Mutation series in a nanobody against a Frankiaceae aminotransferase

The target was an aminotransferase from Frankiaceae.

Target sequence, possibly one domain of the protein: MAAFTVDARGRRCPLPIIELARRIGELDLAATLVLWADDPAADLDVPAWCRMRAQELVATRALPTGGTAYLVRRLT

Starting nanobody sequence: QVQLVESGGGLVQAGGSLRLSCAASGFTVSDRVMAWFRRAPGKEREFVAFISGKSGDQFYTDSVKGRFTISRDHAKNTVSLQMNSLRPEDTAVYYCATFNQDEDEWYWGQGTRVTVSA

This is the structural model for those sequences.
Amino acid sequence: MAAFTVDARGRRCPLPIIELARRIGELDLAATLVLWADDPAADLDVPAWCRMRAQELVATRALPTGGTAYLVRRLT
Amino acid sequence: QVQLVESGGGLVQAGGSLRLSCAASGFTVSDRVMAWFRRAPGKEREFVAFISGKSGDQFYTDSVKGRFTISRDHAKNTVSLQMNSLRPEDTAVYYCATFNQDEDEWYWGQGTRVTVSA
Repeated sequence: MAAFTVDARGRRCPLPIIELARRIGELDLAATLVLWADDPAADLDVPAWCRMRAQELVATRALPTGGTAYLVRRLT
Repeated sequence: QVQLVESGGGLVQAGGSLRLSCAASGFTVSDRVMAWFRRAPGKEREFVAFISGKSGDQFYTDSVKGRFTISRDHAKNTVSLQMNSLRPEDTAVYYCATFNQDEDEWYWGQGTRVTVSA
């Protein structure tokens, strides 16, 4: 299974999005990664980035310790 | 060793345009994330736009989307911010920045002031 986690908790905007943009290029098409982020701006920025870059935001889930996990699939 | 020098700021009327430029030395702009931030009077510095090193992916804060364009010139080792349809709320000192992953910190230029009059 080619899933990997990018832990950007403790990082302020735009660092979580910068890391997402960098790491998604390492995936094969249709593969997924999980981004962990706790800056409130990520709640808006991750979906916006996915729309802008034509990637899929598959799911979001609250993390037990605070913050959110974003499941992103590479489409392009 | 890393140096970032902004230019192109000034006074402009609302609805006008400005183009900011950032000359980088000590590294190649295509090897790193390049970003613009701004600090309005009395406020904290906020993200404006970034361009990723290898892929050239761009991302903008919502308030400037559609009006500002980040770009880079590999031959001149510069990053630019084209600002169109300027509004008074765009008044700020604009900073060029790059993130150094090895040291886990942002490096900043000195800033260039943009004033948008009503």

All structures and binding outcomes here came from computational prediction, and none was measured.

Step 1 was W106M, in the binder's CDR3 (numbering is sequential along each chain). Trp106 rested against Pro14, Leu15 and Ile18 of the target. The W106M variant was predicted to bind far worse than the starting design and was dropped. It had no reliable placement on the target, so the contacts of Met106 could not be read. Methionine is hydrophobic but thin and flexible, and it probably could not cover this nonpolar patch as the broad indole ring had.

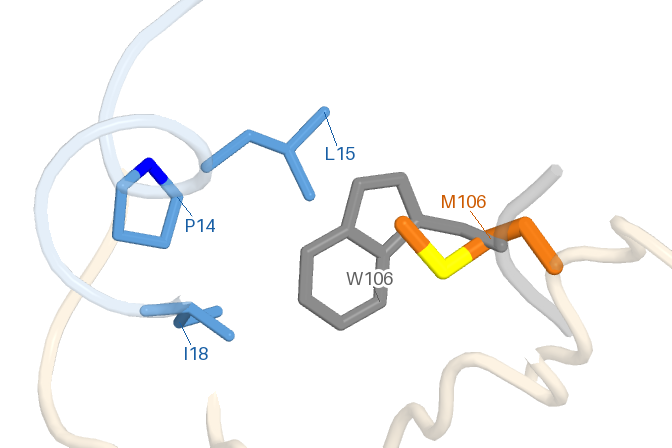
W106M laid onto the earlier design's pose, with the old side chain in gray, the new one in orange and target Pro14, Leu15 and Ile18 in blue. In every panel, a dashed line is a polar contact in that particular model; a bond that most other predictions lack is treated as absent in the text.

Step 2 was F50E, in CDR2, where Phe50 lay against target Pro14, Ile17 and Ile18. Applied to the starting design, F50E was predicted to be highly detrimental to binding, and it was discarded. The modelled complex was too uncertain to assign contacts. Burying a carboxylate among nonpolar side chains costs it its water and offers no partner in return, which likely added to the cost of losing the ring.

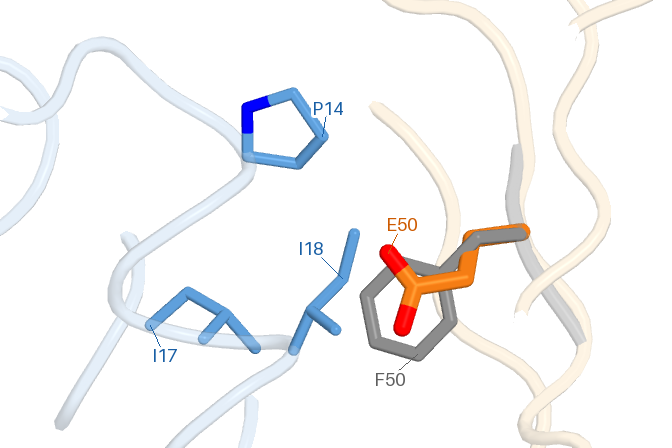
F50E laid onto the earlier design's pose, beside target Pro14, Ile17 and Ile18.

Step 3, F50H, exchanged the same phenyl ring on target Pro14, Ile17 and Ile18 for an imidazole. Against the starting design, predicted binding came out far worse, and Phe50 stayed. No dependable binding geometry emerged. Histidine is flat and aromatic but smaller and more polar than phenylalanine, so a ring alone was apparently not enough here.

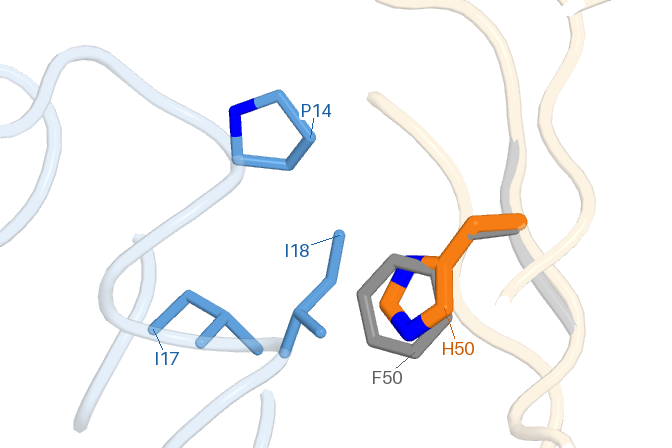
F50H overlaid on the earlier design's pose, with target Pro14, Ile17 and Ile18.

Step 4 was S52L, at a CDR2 serine that had no consistent contact with the target. In the prediction, S52L seemed favorable to binding when placed in the starting design, and this variant became the best design so far. Leu52 packed against target Ala21 and Arg22, and elsewhere the binder's framework Tyr60 gained a contact with target Met52. The leucine probably extended the hydrophobic interface along the target helix, using the alanine methyl group and the aliphatic stem of the arginine.

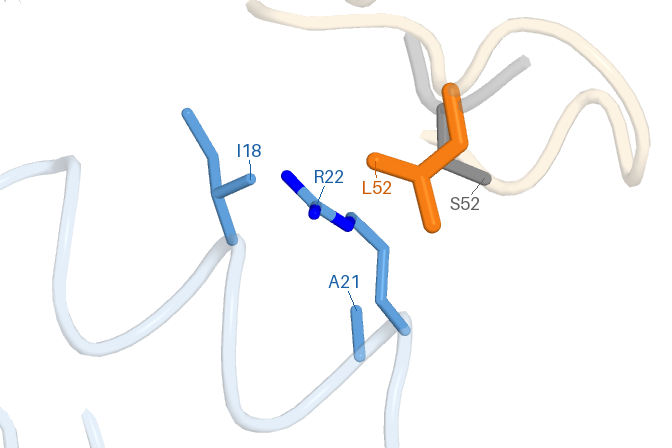
S52L with target Ile18, Ala21 and Arg22.

Step 5 was F59N, in CDR2. Phe59 reached across two target helices, touching Ile17 on one and Asp45, Ala48, Trp49 and Met52 on the other. With F59N, predicted affinity fell far below that of the best design so far, and the mutation was not kept. The variant could not be positioned with confidence. A short polar amide would likely leave much of this mostly hydrophobic site unfilled.

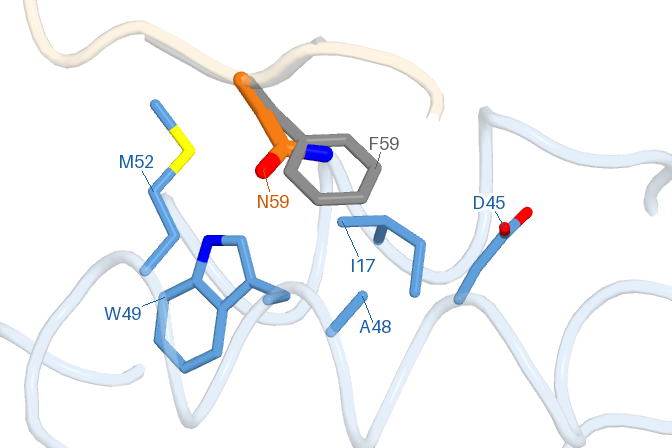
F59N among target Ile17, Asp45, Ala48, Trp49 and Met52.

Step 6, F50Y, added a hydroxyl to the CDR2 ring that contacted target Pro14, Ile17 and Ile18. By the prediction, F50Y likely made the nanobody a much looser binder than the best design so far, and it was set aside. There was no trustworthy pose to inspect. One plausible reading was that the tip of the ring sat in a snug nonpolar space, with neither room nor a well-placed hydrogen-bond partner for a hydroxyl.

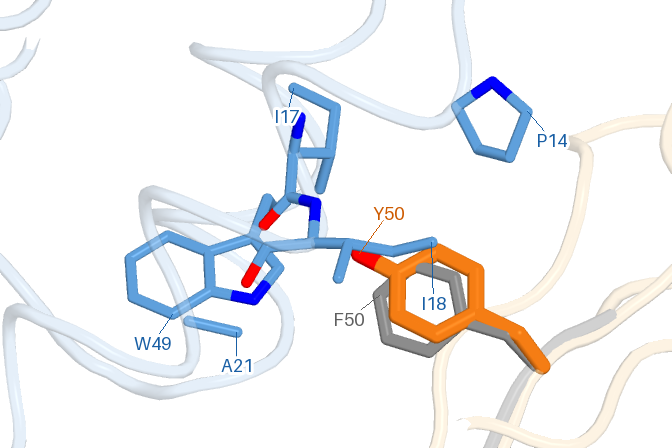
F50Y laid onto the earlier design's pose, with target Pro14, Ile17, Ile18, Ala21 and Trp49.

Step 7 was D57W, in CDR2. Asp57 leaned on target Arg53 and formed a salt bridge with it. The D57W variant was computed to bind far worse than the best design so far and was rejected. Where it would sit on the target remained unresolved. The mutation removed a charge pair and introduced a very bulky ring, and either change could have caused the loss.

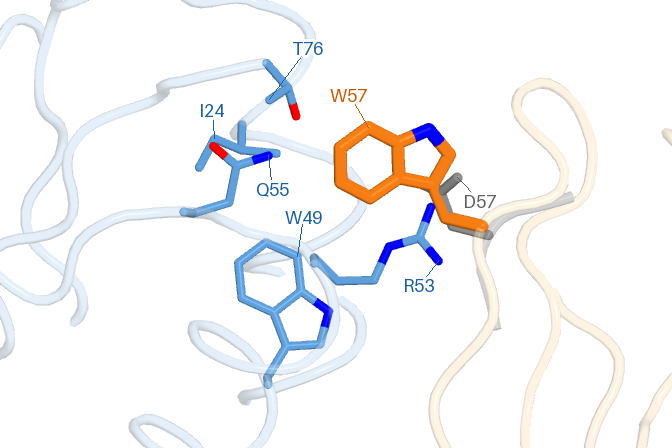
D57W with target Ile24, Trp49, Arg53, Gln55 and Thr76.

Step 8, F50A, cut the side chain that covered target Pro14, Ile17 and Ile18 down to a methyl group. Applied to the best design so far, F50A was predicted to harm binding severely, so it was not carried forward. The prediction gave no credible complex. Alanine adds neither charge nor bulk, which suggested that the packing supplied by the phenyl ring was itself needed.

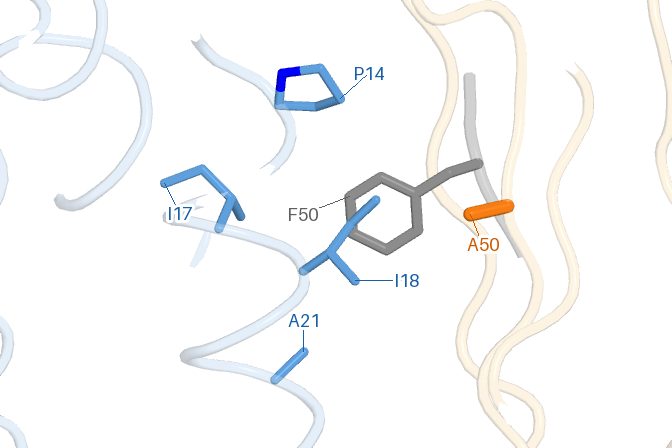
F50A facing target Pro14, Ile17, Ile18 and Ala21.

Step 9 was F59K, replacing the CDR2 ring nestled among target Ile17, Asp45, Ala48, Trp49 and Met52. Compared with the best design so far, F59K came out far worse in predicted binding, and Phe59 was retained. The binder's orientation was too doubtful to show what the lysine touched. It could in principle have paired with target Asp45, but any such attraction apparently did not repay the lost ring and a charge in largely nonpolar surroundings.

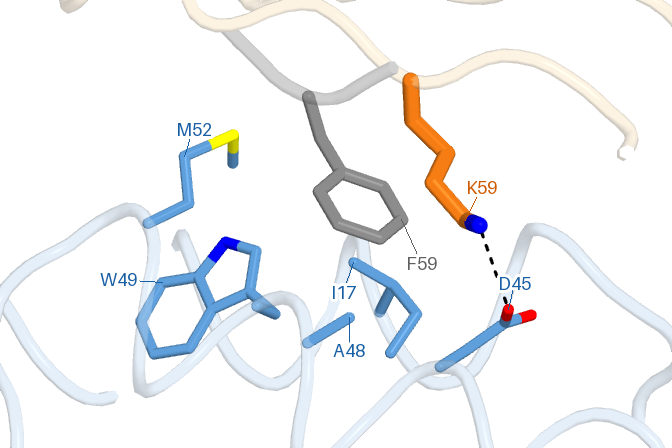
F59K with target Ile17, Asp45, Ala48, Trp49 and Met52.

Step 10 was Q101D, in CDR3. Gln101 had hydrogen-bonded to target Glu19 in the starting design, but in the best design so far it only grazed Glu19 and Arg22. Placed in that design, Q101D appeared strongly favorable to predicted binding, and it was carried forward with S52L. Asp101 formed a salt bridge with target Arg22, although it also lay near the negative charge of Glu19. The attraction to the arginine presumably outweighed that repulsion, and the glutamine had little contact left to lose.

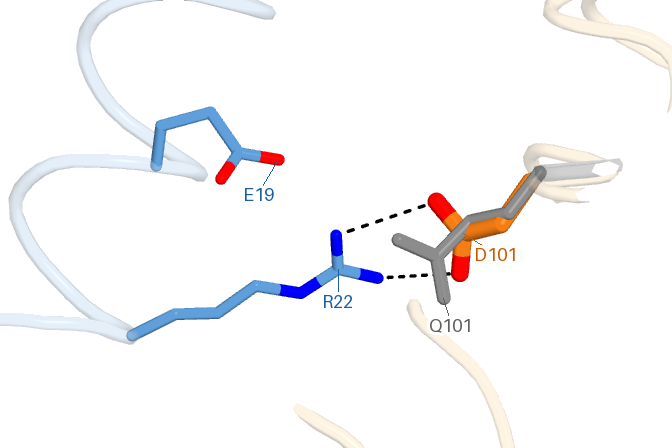
Q101D beside target Glu19 and Arg22.

Step 11, F59T, put a threonine in place of the phenylalanine touching target Ile17, Asp45, Ala48, Trp49 and Met52. Through F59T, modelled affinity dropped steeply from that of the best design so far, which stayed unchanged. No convincing bound arrangement was found. Small, branched threonine probably could not span the two helices. Together with asparagine and lysine, it pointed to a need for a large hydrophobic side chain here.

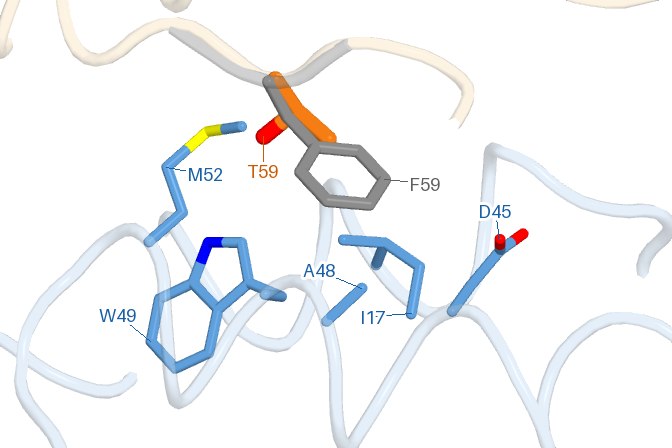
F59T overlaid on the earlier design's pose, among target Ile17, Asp45, Ala48, Trp49 and Met52.

Step 12 was L52W, enlarging the CDR2 leucine that sat on target Ala21 and Arg22. L52W was expected to make the nanobody a looser binder than the best design so far, and Leu52 was kept. Trp52 still touched both target residues, so the contacts alone did not explain the decline. A rigid indole may simply have fitted the helix surface less well than the smaller, more adaptable leucine.

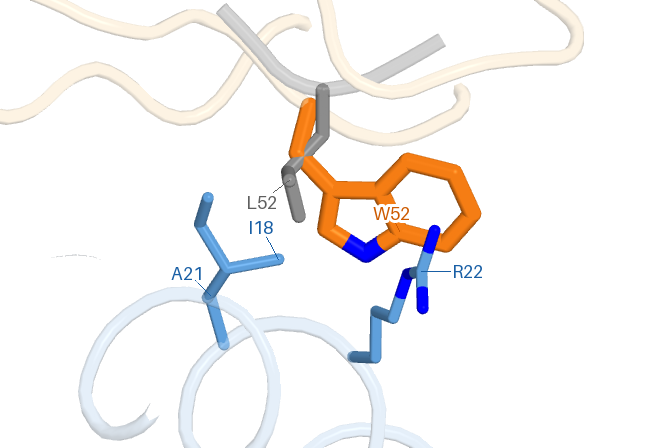
L52W with target Ile18, Ala21 and Arg22.

Step 13, L52F, substituted a phenylalanine for the same leucine on target Ala21 and Arg22. The L52F variant was predicted to bind far worse than the best design so far and was dropped. Unlike the tryptophan variant, it had no well-defined position on the target. Both results suggested that this spot preferred an aliphatic side chain to an aromatic one, though why the smaller ring fared worse was unclear.

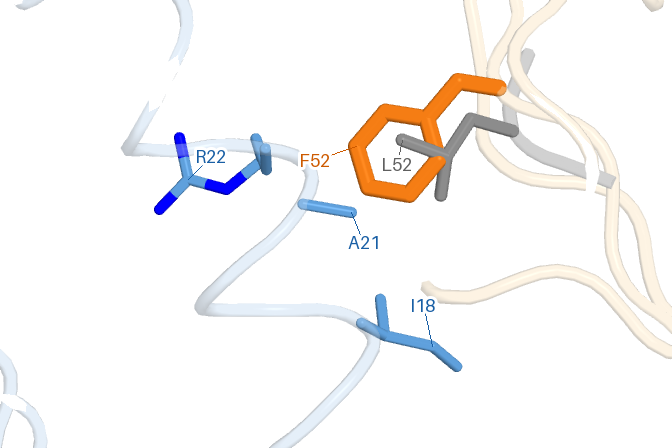
L52F next to target Ile18, Ala21 and Arg22.

Step 14 was F50D. By this point the binder's Phe50 touched target Ala21 as well as Pro14, Ile17 and Ile18. Applied to the best design so far, F50D was predicted to be very damaging to binding, and it was discarded. The structure was again too uncertain to interpret. Aspartate is both short and charged, so it likely combined the lost packing of alanine with the burial cost of glutamate.

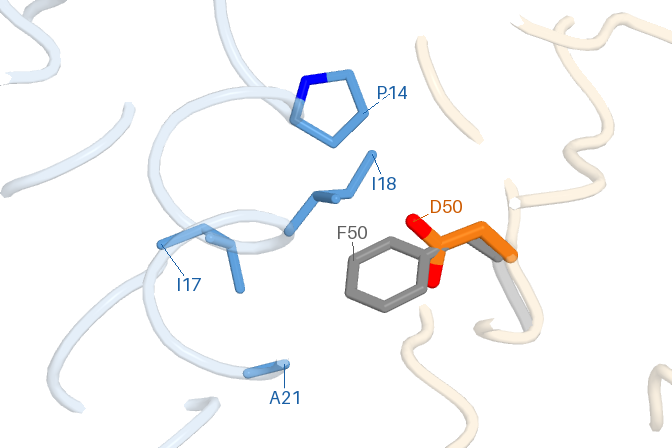
F50D laid onto the earlier design's pose, facing target Pro14, Ile17, Ile18 and Ala21.

Step 15 was G53E, at a CDR2 glycine with no lasting contact to the target. Set against the best design so far, G53E came out better in predicted binding, and it joined S52L and Q101D. Glu53 formed a salt bridge with target Arg22, which the binder's Leu52 and Asp101 already engaged. A guanidinium group can pair with more than one carboxylate, so the glutamate probably added attraction while leaving those contacts in place.

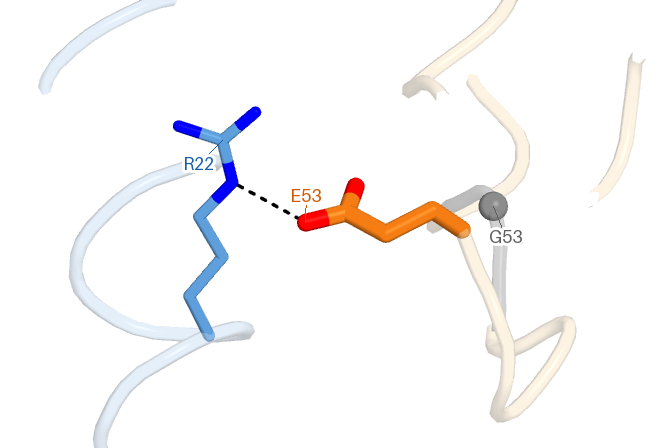
G53E with target Arg22.

Step 16 was D104Q, in CDR3, where Asp104 made a salt bridge with Arg11 on a target loop. In the best design so far, D104Q seemed about neutral for predicted binding, and Asp104 was retained. Gln104 hydrogen-bonded to the same arginine. A neutral polar partner apparently served about as well as a charged one, perhaps because water screened the charge pair at this site.

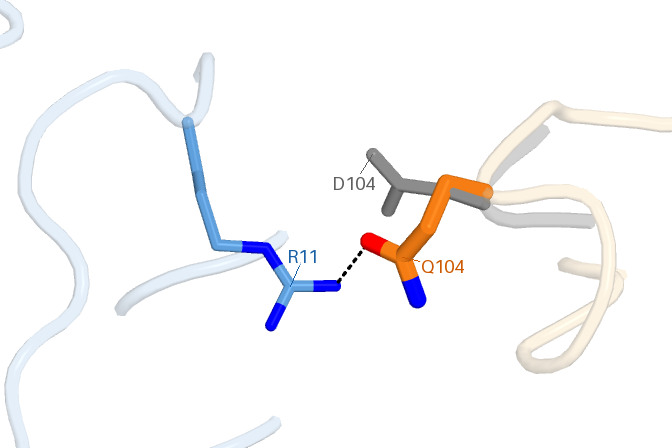
D104Q with target Arg11.

The best design overall carried S52L, G53E and Q101D. It was predicted to bind far better than the starting design, and its interface was modelled with confidence.

Final nanobody sequence: QVQLVESGGGLVQAGGSLRLSCAASGFTVSDRVMAWFRRAPGKEREFVAFILEKSGDQFYTDSVKGRFTISRDHAKNTVSLQMNSLRPEDTAVYYCATFNDDEDEWYWGQGTRVTVSA

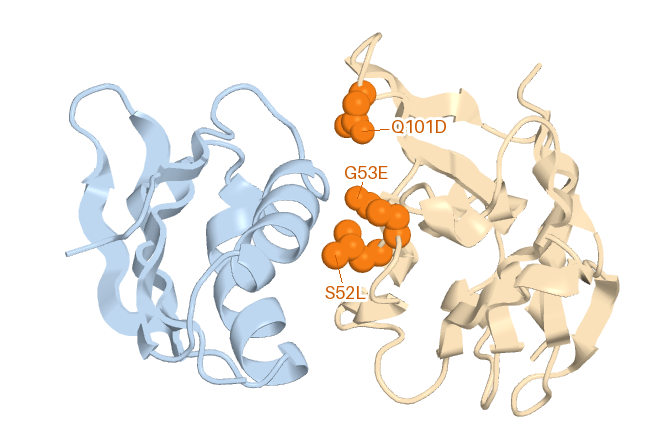
The whole final complex, with the target in pale blue, the binder in pale orange and the side chains changed by S52L, G53E and Q101D as orange spheres.

The predictions favored a binder that covered the target's nonpolar surface with large aromatic side chains: Phe50 on target Pro14, Ile17, Ile18 and Ala21, Phe59 between target Ile17 and the helix bearing Trp49 and Met52, and Trp106 on target Pro14, Leu15 and Ile18. Every replacement tried at these positions brought a large predicted loss, even tyrosine at position 50. The binder's Val33, Phe37, Phe47, Tyr60, Lys65 and Phe99 added further packing, but their importance was not tested.

Around that core, the predictions favored acidic partners for the target's arginines. Target Arg22 was best served by Glu53 and Asp101, with Leu52 packed against it and Ala21. Target Arg53 paired with Asp57, while target Arg11 accepted either aspartate or glutamine at binder position 104. The changes to avoid in the binder were smaller, more polar or charged side chains in the aromatic core, aromatic rings at position 52, and a bulky neutral residue in place of Asp57.